Engineer: The target is an RloB family protein from Xanthocytophaga flavus: MRRQNRGYKRGEPFRDARIFVIICEGTKREPEYFRFFQQFTRRIQIRIAEPYKGSAPTHFLERAQKYDEEIGIGDDDRLWFVSDVDRWKEETFRDIAHVCAEHPNWNLAISHPCFEVWLYMHFWDIRDCLAHSPEDYKQVLNEKITGGYYVATFAPHIKNAAAQARQTDTNPEHYMPDRGRTKLYQLAEEMLEFIGQDWETIQQRAVADLSVKRSKR

The starting design is a 71-residue minibinder: MSIEEEVKTMSDEELEELSKELKEIVEEDEFSEAMYYIVGAIEHEIQLRGRNNEPVQRAAKALLEAVKKKQ

This is the structural model for those sequences.
Amino acid sequence: MRRQNRGYKRGEPFRDARIFVIICEGTKREPEYFRFFQQFTRRIQIRIAEPYKGSAPTHFLERAQKYDEEIGIGDDDRLWFVSDVDRWKEETFRDIAHVCAEHPNWNLAISHPCFEVWLYMHFWDIRDCLAHSPEDYKQVLNEKITGGYYVATFAPHIKNAAAQARQTDTNPEHYMPDRGRTKLYQLAEEMLEFIGQDWETIQQRAVADLSVKRSKR
Amino acid sequence: MSIEEEVKTMSDEELEELSKELKEIVEEDEFSEAMYYIVGAIEHEIQLRGRNNEPVQRAAKALLEAVKKKQ
Repeated sequence: MRRQNRGYKRGEPFRDARIFVIICEGTKREPEYFRFFQQFTRRIQIRIAEPYKGSAPTHFLERAQKYDEEIGIGDDDRLWFVSDVDRWKEETFRDIAHVCAEHPNWNLAISHPCFEVWLYMHFWDIRDCLAHSPEDYKQVLNEKITGGYYVATFAPHIKNAAAQARQTDTNPEHYMPDRGRTKLYQLAEEMLEFIGQDWETIQQRAVADLSVKRSKR
Repeated sequence: MSIEEEVKTMSDEELEELSKELKEIVEEDEFSEAMYYIVGAIEHEIQLRGRNNEPVQRAAKALLEAVKKKQ
């Protein structure tokens, strides 16, 4: 009997919810980020594929195949590979992009050099950032974020990140972003499209909750 | 108006008080998922203000820590 709390609380996804299958290089921050949206809507279902032979992008296609064999990837599902550039060979990503081109619902979202570029874009102008390496980005974020990174303070502002990432993308027709850029806005925009009105409902509920608390003062 | 706009209109004192109230709600296990959006908006606004306002920064940090413990 713990189905409801005081705010908008996610129940079980609708039977016709849009399924997003996400295959991440990262094993903690990226899964946590995308899974966070599940609590706001019944219109999508977020499924993080389990690692198979490891989390590296060299295993992405095998992880997709294993998921498809065990669970299934339907034509209406949306499969997203999510990776940093880091030190991986471009050939690895080119092969993944080629396979994605053969499936209209399989997609690749790369951040260059790392996921922290996407996090930075939530609140700060990437064009002002002097970071170069993944370690530089982690350090810059640590300096800017009181109390460290936490998904609940970032993910709700996904629209800001997506807008900046799209605006600054120097090669939108190619799968590989330039350094300091990310294609994650493509995943974010697709998720937000299917979440639809539920996202606005969250904002309206938050405003209402805030107004009630202020009026009691 | 949006939650971001609402939070931008609040004084440091109002943000401090709100942070303390939300922390109490989290600790009483009455926190809703919509309130995550409020928490994020508060944290972002306080970081943007960037001023040496120790009471509001301390309250916001305490709220964030309480929310982290509920995960």

Where do they meet?

Analyst: Every structure and outcome here is predicted, with no input from binding measurements. The binder's helices 1 and 2 lie against a target helix carrying A206, L210, K213 and R214. Binder helix 3 runs past target F40, Q203, P156 and H157, while helix 4 reaches the target loop around G147 and Y150.

Engineer: What does Y37F do in binder helix 3?

Analyst: It is predicted to stabilize the complex and becomes the incumbent. Tyrosine hydrogen-bonds to target Q203 and rests against P156, H157 and A206. Phenylalanine gives up that bond and settles among target F40, P156, W199, I202 and Q203. These mostly nonpolar surroundings probably suit a side chain without a hydroxyl.

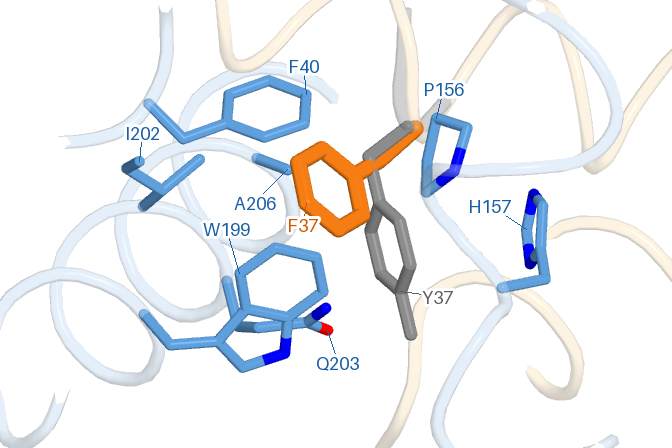
Binder Y37F, with the old side chain in gray, the new in orange, and target residues including F40, W199 and Q203 in blue. Each close-up shows one of several predicted models, with close polar atoms joined by dashes; the text goes by what most predictions agree on, which may be fewer bonds.

Engineer: What about I3K, E14D, L18F and A34Q, spread over helices 1 to 3?

Analyst: That is a large predicted loss, so the incumbent stays. Binder I3 lies against target A206, V207 and L210, whereas lysine only grazes V207. The shorter D14 loses the salt bridge to target R214. Binder F18 still meets target L210, and Q34 adds target I202 to R205 and A206, but the binder shifts position. Lost nonpolar contact may contribute, though no single mutation can be blamed.

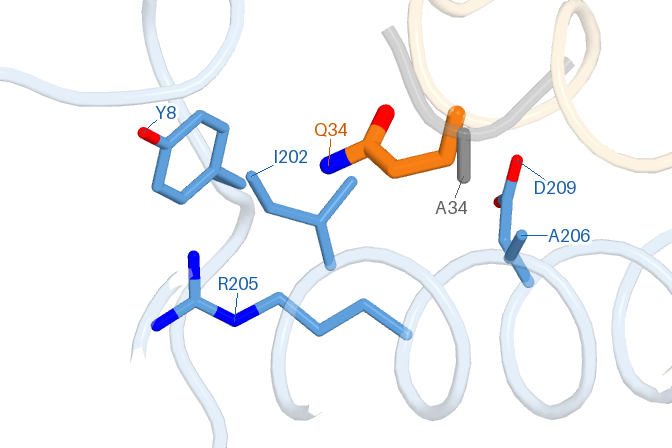
Binder A34Q with target I202, R205, A206 and D209.

Engineer: And A34K in helix 3 with K68Y in helix 4?

Analyst: The mutant underperforms in silico and is dropped. Binder K34 keeps alanine's contacts with target R205 and A206 and adds a salt bridge to D209, while binder residue 68 touches target Y150 either way. The contacts don't explain the loss, but they show that a new salt bridge guarantees nothing.

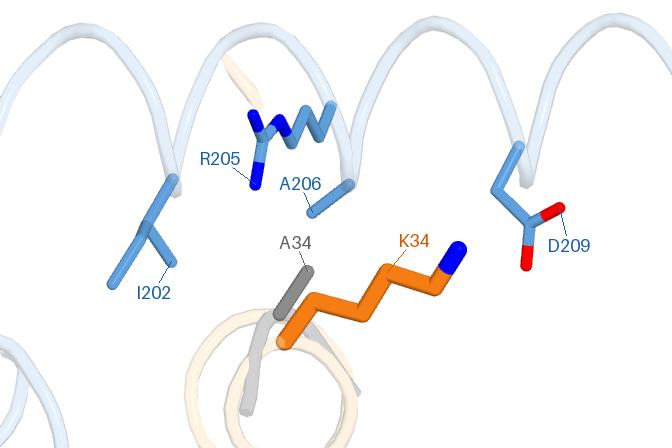
Binder A34K beside target R205, A206 and D209.

Engineer: How does F37I fare?

Analyst: The modelled interaction is essentially unchanged, and phenylalanine stays. Isoleucine keeps target P156 and Q203 and picks up A206, but no longer reaches F40, W199 or I202. That suggests nonpolar character matters more here than the ring or its reach.

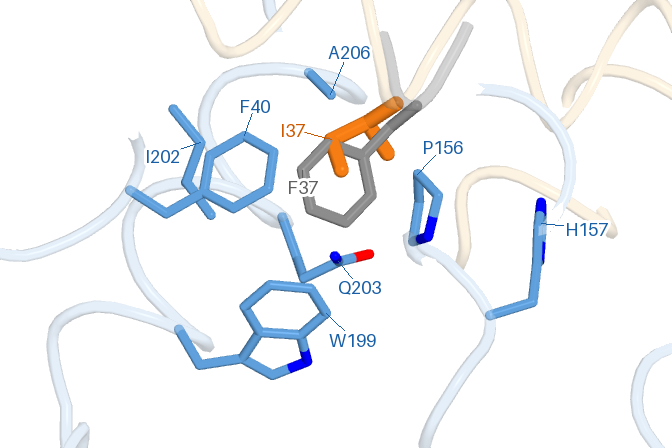
Binder F37I among target F40, P156, W199, Q203 and A206.

Engineer: Take F31I in a loop, plus A34N, Y36F and A41K in helix 3.

Analyst: Together they are predicted to destabilize the complex greatly, and none is kept. In the incumbent, binder F31 has no lasting target contact, A34 sits against target R205 and A206, Y36 meets target F36, F40 and A152, and A41 brushes target H157. The mutant cannot be placed reliably, so its contacts are unknown. Larger polar groups replacing the alanines may fit poorly, but that is conjecture.

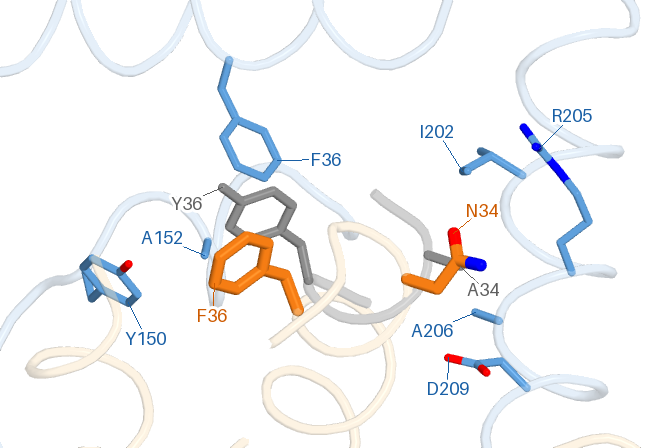
Binder Y36F and A34N with target F36, A152, R205 and A206.

Engineer: What happens with L22D in helix 2 and F37Y?

Analyst: The modelled interaction gets weaker, and the incumbent stands. Binder L22 only skims target K213; aspartate forms a salt bridge with it, but binder E21 loses its own. Tyrosine regains the hydrogen bond to target Q203 and leaves F40, W199 and I202. This fits a nonpolar preference at binder position 37, although L22D may share the cost.

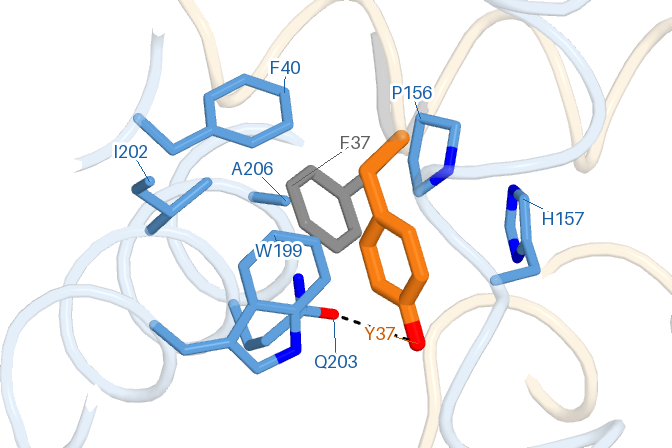
Binder F37Y with target F40, H157, W199 and Q203.

Engineer: What of E17K in helix 2 and E33Q in helix 3?

Analyst: The pair outperforms in silico, and both are carried forward. Binder Q33 keeps glutamate's contact with target F40 and adds a hydrogen bond to the backbone of Q39. Binder residue 17 goes from no stable contact to a glancing one with target R217. A neutral amide may sit more comfortably than a charge beside an aromatic ring, but the mutations' effects aren't separated.

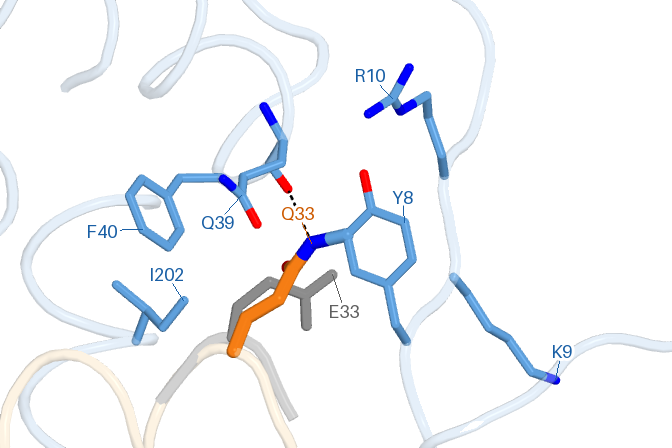
Binder E33Q near target Y8, Q39 and F40.

Engineer: And R58E in helix 4?

Analyst: It is neutral in silico, so arginine remains. Neither side chain holds a contact with the target, which probably explains why reversing the charge matters so little.

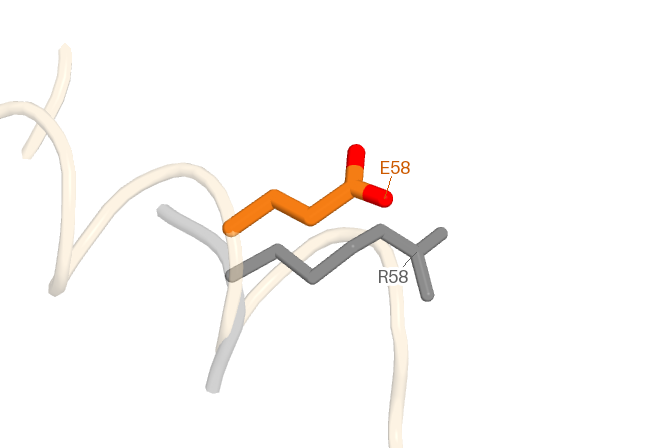
Binder R58E, with no target residue near enough to draw.

Engineer: How about D29E, in the loop before helix 3?

Analyst: It brings a predicted loss and is discarded. Neither acid engages the target steadily, so the contacts offer no explanation. Aspartate may support the loop's shape better, as it often does in turns.

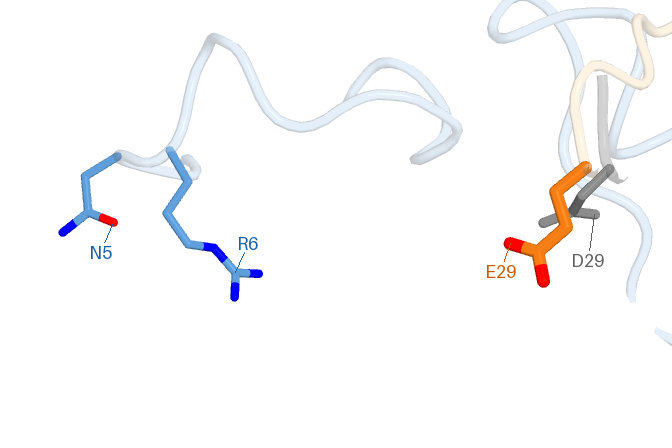
Binder D29E with target N5 and R6.

Engineer: What does L18I do in helix 2?

Analyst: The modelled interaction gets stronger, making this the incumbent. Leucine touches target L210 and K213, while isoleucine touches L210 and R214. Elsewhere, binder M10 gains target L210, and binder F37 gains target A206. The side chains are equal in size, so branching nearer the backbone plausibly improves the fit against this target helix.

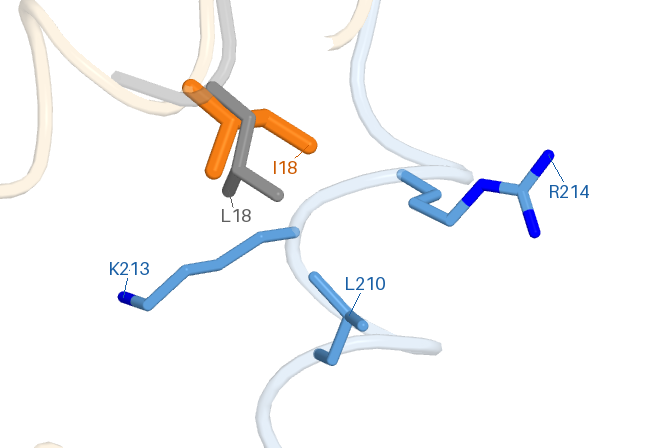
Binder L18I with target L210, K213 and R214.

Engineer: Consider I3F and E6L in helix 1, with F37Y and Q47R in helix 3.

Analyst: This mutant underperforms badly in silico and is set aside. In the incumbent, binder I3 covers target A206, V207 and L210, E6 hydrogen-bonds to target S211 and pairs with R214, F37 fills its mostly nonpolar site, and Q47 touches target K144. No dependable arrangement emerges for the mutant. Leucine cannot make glutamate's polar bonds, and tyrosine is already disfavored at 37, so both are suspects, though neither is isolated here.

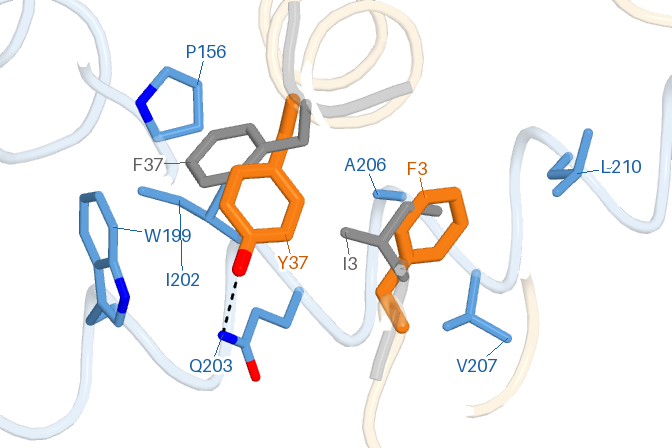
Binder F37Y and I3F with target P156, W199, V207 and L210.

Engineer: And K17D in helix 2?

Analyst: Predicted stability holds about level, and the incumbent keeps lysine. Lysine grazes target K213 and K216, while aspartate grazes R217, and binder E21 recovers its salt bridge to target K213. With such faint contacts, charge alone at position 17 seems to count for little.

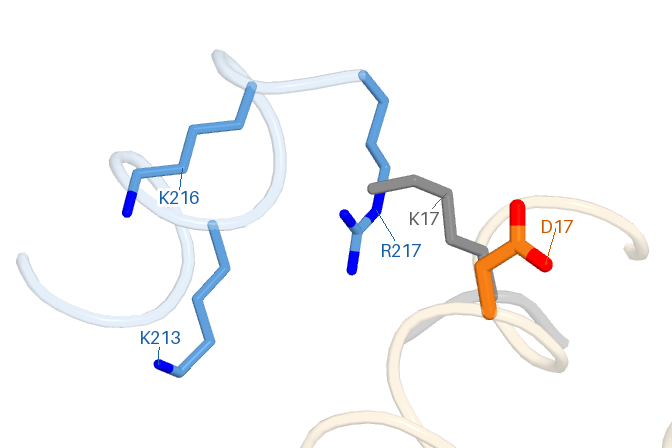
Binder K17D near target K213, K216 and R217.

Engineer: What about K17R, with G40A and A41F in helix 3 and L64H in helix 4?

Analyst: That is a predicted gain, and all four enter the incumbent. Binder R17 hydrogen-bonds to the backbone of target K213 and R214, where lysine had only faint contact. Glycine at binder position 40 hardly engages the target, but alanine nestles against target T153 and P156 and makes a backbone hydrogen bond to H157. Binder F41 trades alanine's backbone bond to target H157 for contact with P156 and H157. Binder H64 leaves leucine's partner, target Y150, for G147 and T153, and hydrogen-bonds to the G148 backbone. Closer coverage of these surfaces may outweigh binder E4's lost hydrogen bonds to target H157 and N160, but the credit belongs to the set.

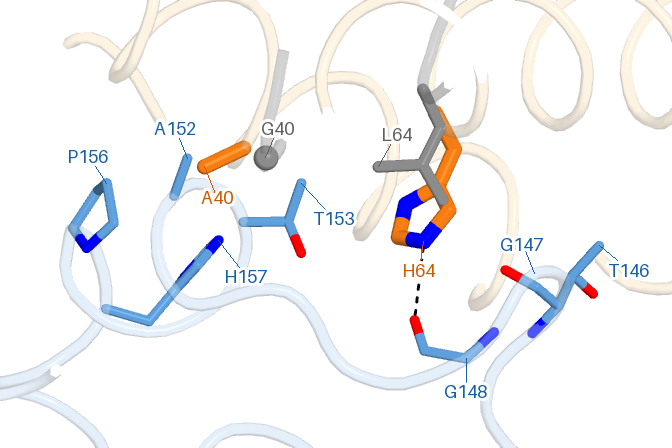
Binder L64H and G40A with target G147, G148, T153, P156 and H157.

Engineer: How does Q57I in helix 4 fare?

Analyst: It is predicted to destabilize the complex, so glutamine stays. Glutamine has no persistent target contact, whereas isoleucine reaches target G147. However, binder E6 and T9 lose backbone hydrogen bonds to target R214, and binder Q33 loses packing against target Q39. The new contact may come at the expense of fit elsewhere.

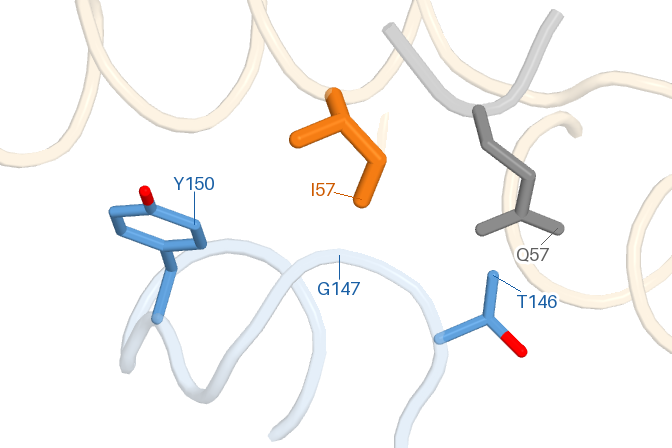
Binder Q57I near target T146, G147 and Y150, with the old binder laid onto the new pose.

Engineer: And T9S in helix 1?

Analyst: There is no clear predicted change, and threonine is retained. Both residues hydrogen-bond to target R214 in the same ways, which suggests that threonine's extra methyl is dispensable.

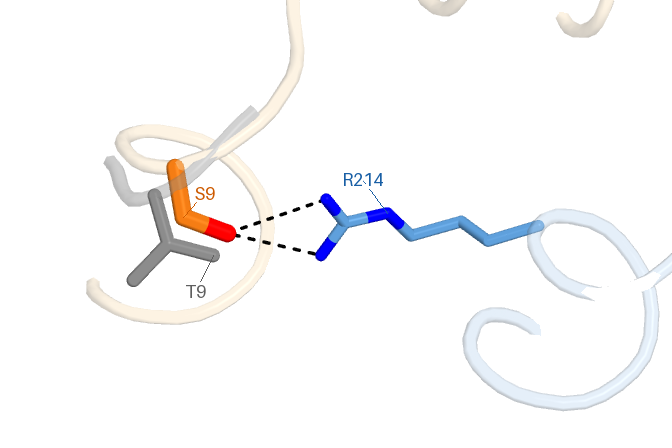
Binder T9S beside target R214.

Engineer: Which design comes out best overall?

Analyst: The one carrying E17R, L18I, E33Q, Y37F, G40A, A41F and L64H: MSIEEEVKTMSDEELERISKELKEIVEEDEFSQAMYFIVAFIEHEIQLRGRNNEPVQRAAKALHEAVKKKQ

It far outperforms the starting design in silico, and its interface is predicted with confidence.

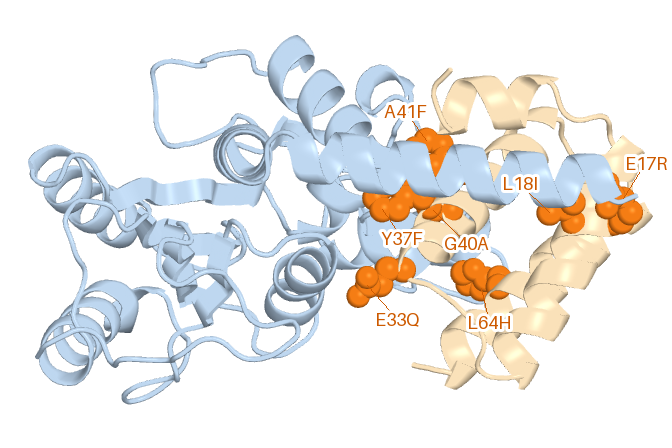
The final complex, with the target in pale blue, the binder in pale orange and side chains that differ from the start as orange spheres.

Engineer: So what does this target want from a binder?

Analyst: The predictions favor a nonpolar side chain at binder position 37, phenylalanine or isoleucine, facing target P156 and Q203, and isoleucine over leucine at 18 against target L210. Single mutations support both choices. Binder I3, M10, A34 and I38 extend the nonpolar contact along that target helix, while binder E6, E14 and E21 supply acids for target R214 and K213.

Other features are favored only in combination: binder Q33, R17 and H64 hydrogen-bonding to the target backbone, and binder A40 and F41 against target P156 and H157.

The predictions argue against tyrosine at binder position 37, glutamate at 29 and isoleucine at 57. Every mutant that enlarges binder A34 or replaces I3 also loses, though always alongside other mutations. An added salt bridge or nonpolar contact should be weighed against what it displaces elsewhere.